# Editing a minibinder against DnaK suppressor protein

A phenylalanine is the one aromatic residue at the center of this site on the target, DnaK suppressor protein from Gammaproteobacteria. Around it lies a largely helical surface of hydrophobic, polar and charged side chains.

Target sequence: MLTQEQLLAMSEEDYMNDQQLEFFHNLLVNMKQEIREQIETAREEIGKIEYEADELDKASQEEERRLQLRFLDRQTKLLPKIDEALKRIEDGEFGFCEVTGEPITVPRLLARPTATLCAEEKIRQEQQERNYRDN

Starting 90-residue minibinder: MSRMEELVEELEKILDELEEAVKSGKEVDEEKLQKFNDLLKEFFQEIKEGSKNLKFFFSPEFLKYMSIYFKLRRGFHEVKAEVKKREKSQ

Folding the sequences together gives this model.
Amino acid sequence: MLTQEQLLAMSEEDYMNDQQLEFFHNLLVNMKQEIREQIETAREEIGKIEYEADELDKASQEEERRLQLRFLDRQTKLLPKIDEALKRIEDGEFGFCEVTGEPITVPRLLARPTATLCAEEKIRQEQQERNYRDN
Amino acid sequence: MSRMEELVEELEKILDELEEAVKSGKEVDEEKLQKFNDLLKEFFQEIKEGSKNLKFFFSPEFLKYMSIYFKLRRGFHEVKAEVKKREKSQ
């Protein structure tokens, strides 16, 4: 199994070879397990309110709860993205931009393993979204 | 080092010490329990205050700190539950 340092040192010719795909597969599987545990822990803690919460006023408690539920929502939505990334490995598509076909790059995938766009395409889409934003 | 990073480091250190005391059957330091509780409240307030900035709220850092918060809170509640059990047994 490659280390992250070894992965970053590999040549362009090795891009998404079997060793690199195995690295990202394991990273995604571990990430999925970690996210599941984070969701379980958060649900348990939110559902088992320690009523020492009378140290907080009602407005503060409502903000706290909203923030906690936002966290749960975001983590829950990440799980299908991880599954989609794992499927892209299976289908031979992982590591390549779904729009341009260009490499997403190892450093970008290390930071965001669920990324499906290269940096150029991501920037282009953000500029288009900014142009169409309702405000 | 950000205040959130400082709090995580201190909270993890104190929780490790509390958990080791529980695991080894030693008396749990009540001053450390109170300090942990105070720092944990401060940590959540830092996350809450930071989340008013939408850039932070939608960042991976928000998710990281919230997951750490819940993990720390769970660990603390487990230590408190064990302390209460020992007080009843005495």

All structures and binding effects here are computed, not measured, and may be mistaken. Each mutant is built on the baseline, the best design so far, and compared with it. Edits always name binder residues.

## S67E/Y69I/F70L/R73H

Problem: Binder S67 touches target Q38 and F71, Y69 grazes target E64 and Q68, F70 nestles among target A42, E45, I46, Q68 and F71, and R73 pairs with target E45. Which should bind more strongly, S67E/Y69I/F70L/R73H or the baseline?

Solution: The baseline, by a wide predicted margin. The mutant cannot be placed reliably on the target. Shrinking the well-packed ring of binder F70 is a plausible cause, though no edit is isolated.

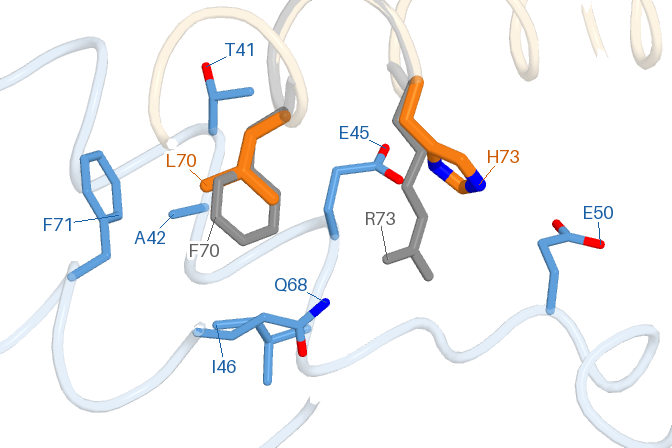
F70L and R73H are overlaid on the earlier pose near target E45, I46 and F71, with old side chains gray, new ones orange and target residues blue. Only one of the repeated predictions is pictured each time, with dashes for its possible hydrogen bonds; some don't hold up in repeat predictions, and the text doesn't count them.

## F57Q/L63D/F70K/H77K

Problem: Binder F57 rests on target L67 and R70, L63 and F70 flank target F71, and H77 hydrogen-bonds to target E45. What happens to affinity with F57Q/L63D/F70K/H77K?

Solution: Predicted affinity falls sharply, and no dependable complex emerges. Three hydrophobic side chains turn polar or charged together, which probably leaves target L67 and F71 without suitable partners.

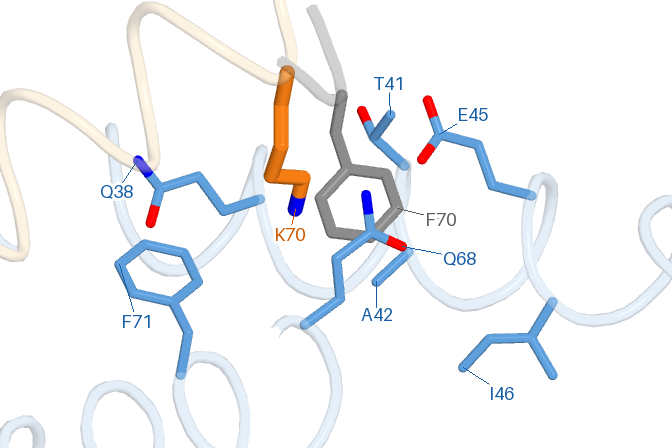
F70K is shown with target A42, E45, I46, Q68 and F71.

## R74K

Problem: Binder R74 lies against target T41 and E45, hydrogen-bonds to that threonine and forms a salt bridge with target E44. Does R74K damage the interface?

Solution: No, binding is predicted to benefit, and R74K joins the baseline. Lysine keeps the packing and the salt bridge but loses the hydrogen bond, so the contacts do not explain the gain.

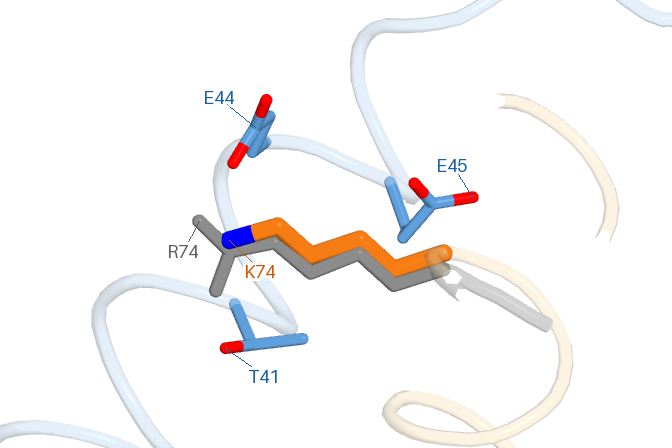
R74K is shown with target T41, E44 and E45.

## M66R/S67I/F70I/K74E

Problem: On the binder's fourth helix, M66, S67 and F70 all touch target F71, while K74 pairs with target E44. Does M66R/S67I/F70I/K74E hold the target as well as before?

Solution: No, its modelled hold is far weaker, and the binder shifts. Its R66 hydrogen-bonds to target Q68, but I67 has no lasting partner and I70 only skims the surface. Binder E74 pairs with target K48 yet sits near the like charge of target E45. Lost packing and repulsion may both contribute.

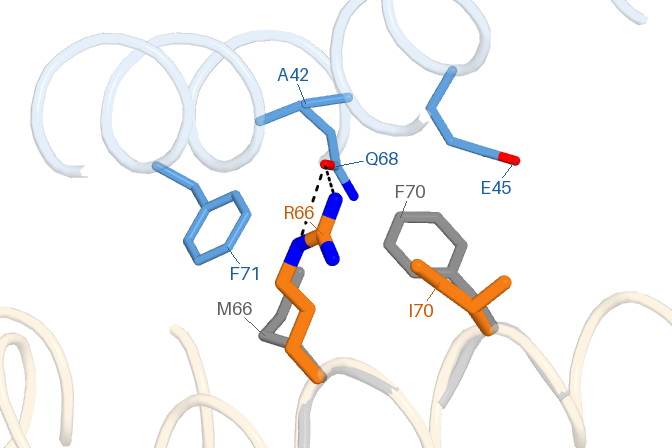
F70I and M66R appear near target A42, E45, Q68 and F71, with the old binder overlaid on the new pose.

## F44Y/F58Q/M66F/Y69L

Problem: Binder F44 covers target E64, L67 and Q68, and F58 makes a backbone hydrogen bond with target R74. Binder M66 meets target Q68 and F71, and Y69 grazes that glutamine. Is F44Y/F58Q/M66F/Y69L stronger or weaker?

Solution: Much weaker in the prediction, with no trustworthy pose. A rigid ring may fit poorly where methionine can flex, but the other edits could equally be responsible.

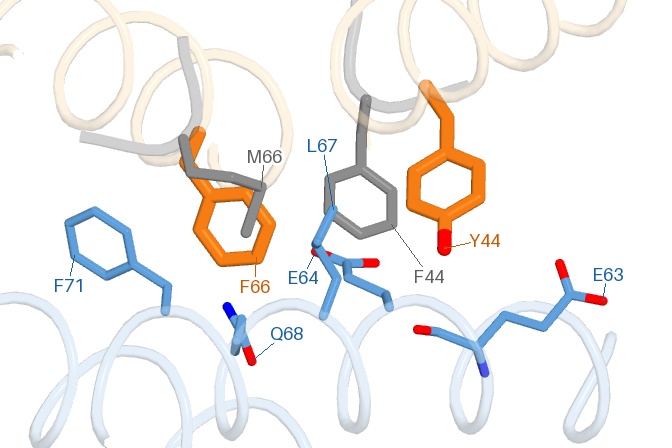
F44Y and M66F are shown with target E64, L67, Q68 and F71.

## F44Y/S59N/M66L/H77Y

Problem: Binder F44 and M66 share target Q68, loop residue S59 brushes target R74, and H77 contacts target E45 and K48. Is F44Y/S59N/M66L/H77Y likely to harm binding?

Solution: Yes, severe harm is predicted, and the binder's placement is uncertain. Like the previous mutant, this one carries F44Y and replaces binder M66, which casts suspicion on both changes without separating them.

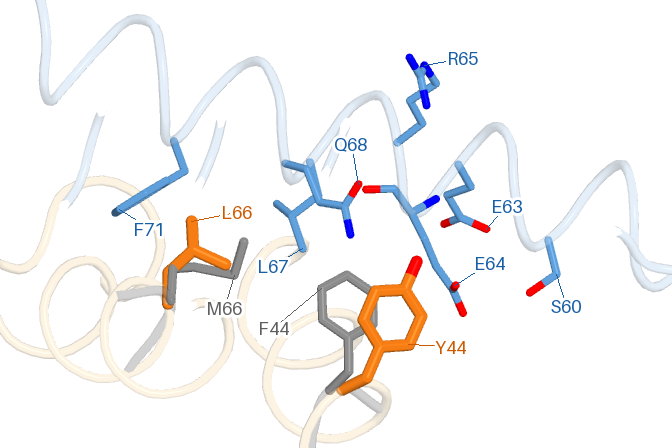
F44Y and M66L are overlaid on the earlier pose near target E64, L67, Q68 and F71.

## K41R

Problem: Binder K41, on the second helix, has no stable contact with the target. Which ranks higher, K41R or the baseline?

Solution: Neither; their predicted binding looks equivalent, so the baseline stays. Arginine keeps the charge and likewise finds no steady partner, which probably explains the indifference.

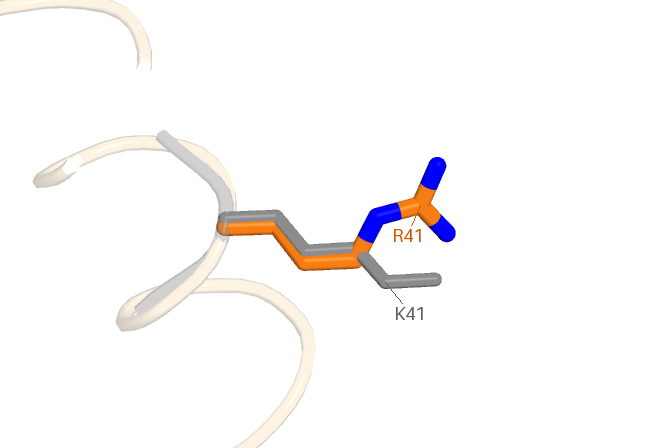
K41R is shown with no target residue near enough to draw.

## P60D

Problem: Binder P60 begins the fourth helix and makes no persistent target contact. How does affinity respond to P60D?

Solution: Computed affinity falls. The aspartate only grazes target A111, while binder F57 and F62 lose their packing on target L67. In this setting, proline may help position those nearby rings.

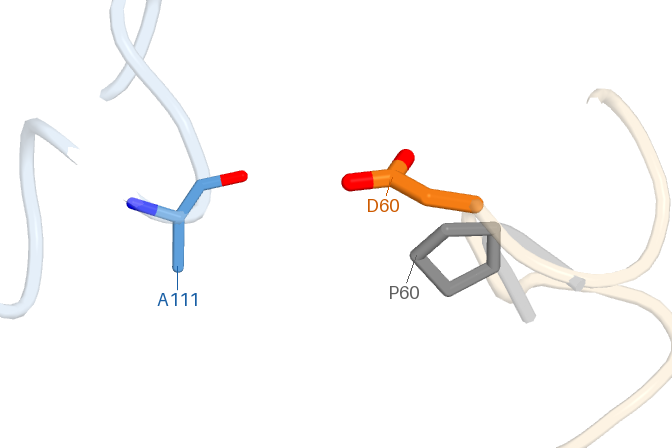
P60D is shown with target A111.

## F57V/F62Y/L63I/K74M

Problem: Binder F57 and F62 lie on target L67, L63 meets target F71, R74 and Q75, and K74 pairs with target E44. Does F57V/F62Y/L63I/K74M damage the interface?

Solution: Yes, binding is expected to suffer. Binder I63 keeps leucine's contacts, but V57 misses target L67, Y62 makes only glancing contact, and M74 cannot form the salt bridge. Several small losses may add up.

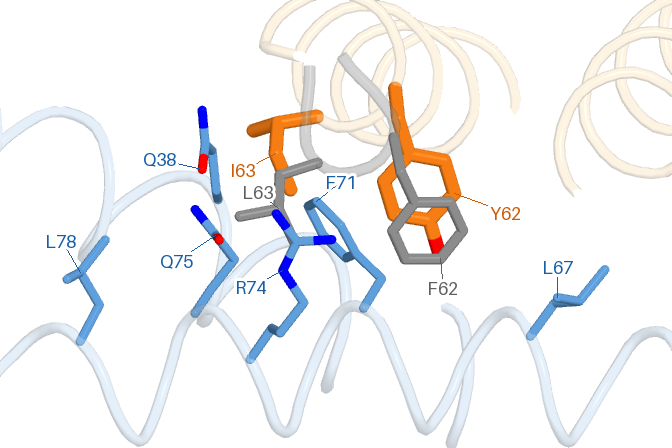
L63I and F62Y are shown with target L67, F71, R74 and Q75.

## H77D

Problem: Binder H77 hydrogen-bonds to target E45 and leans on target K48. Does the H77D mutant hold on as well as the baseline?

Solution: No, it is predicted to hold on far less well, and no reliable pose remains. A likely reason is that aspartate replaces a hydrogen-bond partner for target E45 with a repelling negative charge.

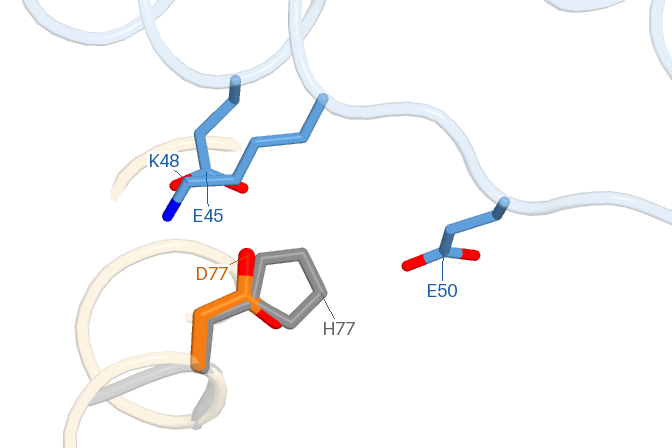
H77D is overlaid on the earlier pose near target E45, K48 and E50.

## S67Y

Problem: The small binder residue S67 fits against target Q38 and F71. Which word suits binding after S67Y, stronger or weaker?

Solution: Weaker, as modelled. Tyrosine reaches target Q38 and T41 but leaves target F71, which binder F62 also loses. A salt bridge from binder R73 to target E50 disappears too. The bulky ring may keep the helices from settling closely together.

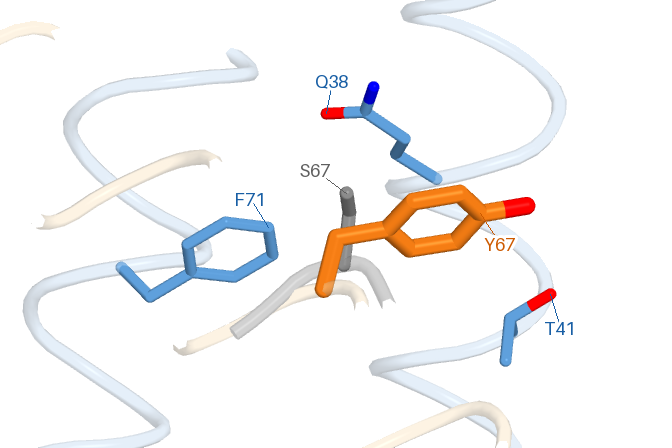
S67Y is shown with target Q38, T41 and F71.

## K41R/F44M/F58D/P60D

Problem: Binder K41 and P60 lack steady partners, F44 covers target E64, L67 and Q68, and F58 has a backbone hydrogen bond with target R74. Is K41R/F44M/F58D/P60D likely to be harmful?

Solution: No, it is predicted to be beneficial, and all four edits enter the baseline. Binder D58 keeps the backbone bond and pairs with target R70, while D60 pairs with target R74 and R112. Binder M44 touches target E64, and R41 grazes target E52. Matching acids to the arginine cluster probably helps, although no single edit can claim the gain. P60D is unfavorable alone, so its effect seems to depend on the accompanying edits.

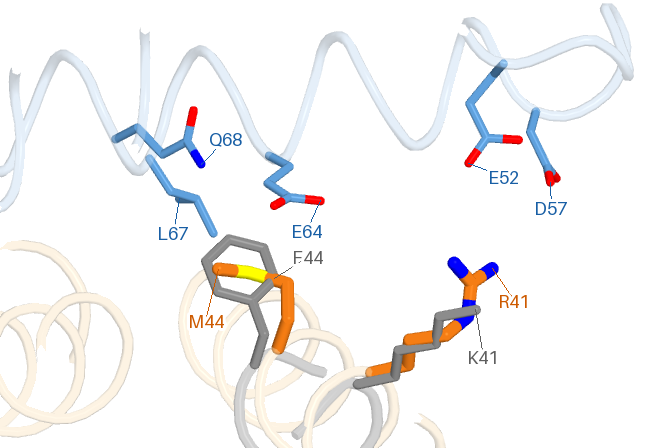
F44M and K41R are shown with target E52, E64, L67 and Q68.

## K80Y

Problem: Binder K80, far along the fourth helix, only brushes target E50. Which should bind more strongly, K80Y or the baseline?

Solution: Neither; they are computed to be about equal, and the edit is not kept. Tyrosine makes no lasting contact, suggesting that this peripheral position contributes little.

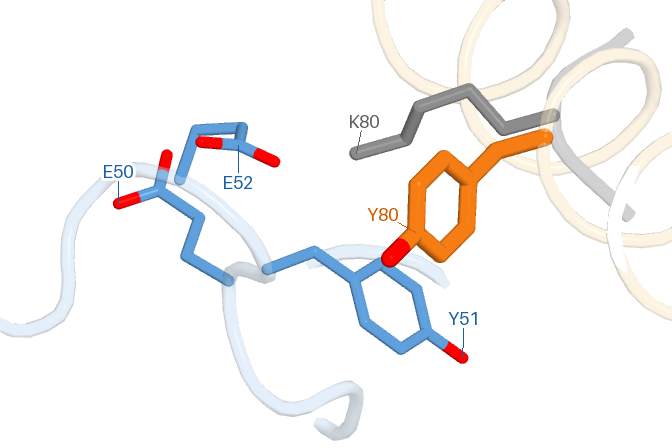
K80Y is shown with target E50, Y51 and E52.

## M44R

Problem: Binder M44, on the second helix, rests against target E64. What happens to affinity when M44R is introduced?

Solution: Predicted affinity falls. Arginine still touches target E64 but gains no salt bridge, so the contacts offer little explanation. A charge near the hydrophobic target L67 may be costly.

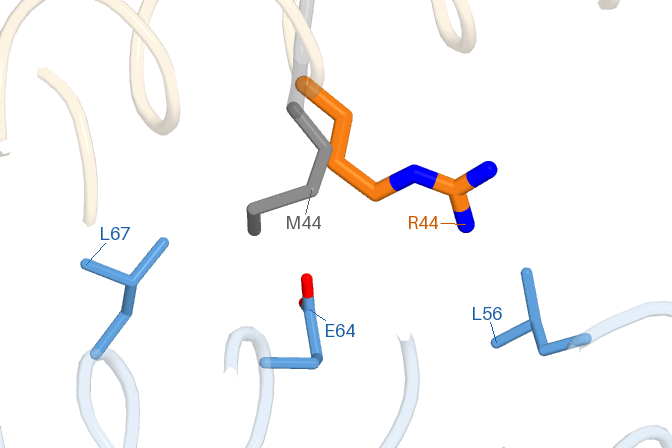
M44R is shown with target L56, E64 and L67.

## I47K

Problem: Binder I47, also on the second helix, makes only slight contact with target L67. Would I47K damage the interface?

Solution: Yes, modelled binding suffers greatly. Lysine still grazes target L67, and binder D60 loses its salt bridge with target R74. That seems too little for so large a drop; isoleucine may instead support the binder's own helix packing.

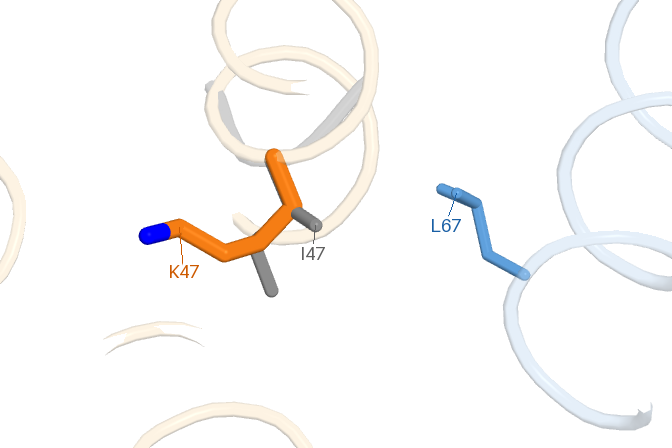
I47K is shown with target L67.

## F62I

Problem: The ring of binder F62 spans target L67, R70 and F71. Does F62I keep as good a grip?

Solution: No, the expected grip is weaker. Isoleucine makes no stable contact, and binder D58 and S59 lose their bonds to the target's arginines, although binder K48 gains a salt bridge with target E63. The longer, flat ring probably anchors the adjoining loop.

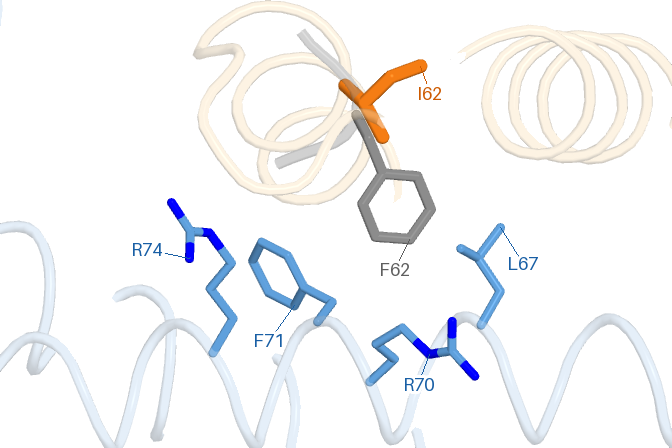
F62I is shown with target L67, R70, F71 and R74.

## L54P/F57E/S67A/R73M

Problem: On the binder's third helix, L54 has no steady target contact and F57 lies on target L67 and R70. Binder S67 touches target Q38 and F71, and R73 pairs with target E45. Is L54P/F57E/S67A/R73M stronger or weaker?

Solution: Stronger by prediction, and all four edits are kept. Binder E57 retains the ring's contacts and adds a salt bridge with target R66. Binder A67 and M73 preserve their positions' packing, while P54 stays out of contact. The new charge pair may help offset the lost salt bridges from binder R73 to target E45 and binder D60 to target R74, but the edits are not tested separately.

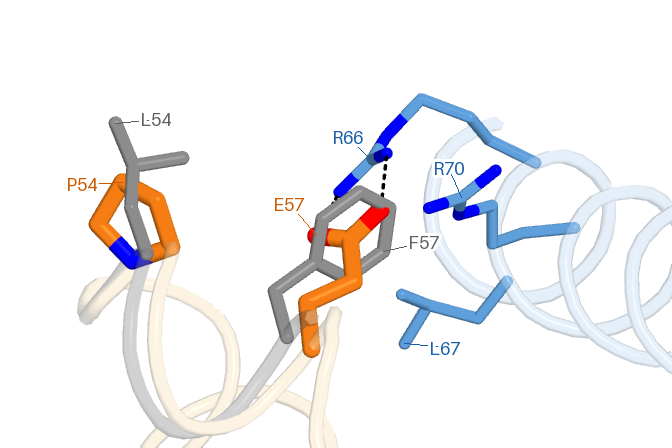
F57E and L54P are shown with target R66, L67 and R70.

## What this target wants from a binder

The best design carries K41R/F44M/L54P/F57E/F58D/P60D/S67A/R73M/R74K and is predicted to bind far better than the start.

Final sequence: MSRMEELVEELEKILDELEEAVKSGKEVDEEKLQKFNDLLREFMQEIKEGSKNPKFEDSDEFLKYMAIYFKLMKGFHEVKAEVKKREKSQ

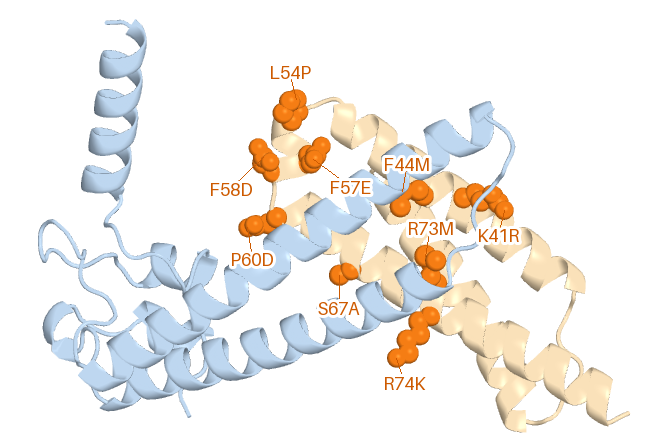
The final complex shows the target in pale blue and the binder in pale orange, with side chains that differ from the start as orange spheres.

The predictions favor a hydrophobic center, with binder F62, L63, M66 and F70 surrounding target F71 and a small residue at binder position 67. Single edits support phenylalanine over isoleucine at 62 and argue against bulk at 67; the evidence for 63, 66 and 70 comes from combined edits.

On either side, they favor complementary charge. Binder E57, D58 and D60, each adopted alongside other edits, face target R66, R70 and R112, while backbone hydrogen bonds engage target R74. At the acidic end, binder K74 pairs with target E44 and binder H77 hydrogen-bonds to target E45.

The predictions disfavor an acid at binder position 77, positive charge at 44 or 47, and replacing several central hydrophobic residues at once. Binder positions 41 and 80 appear tolerant of the edits tried there.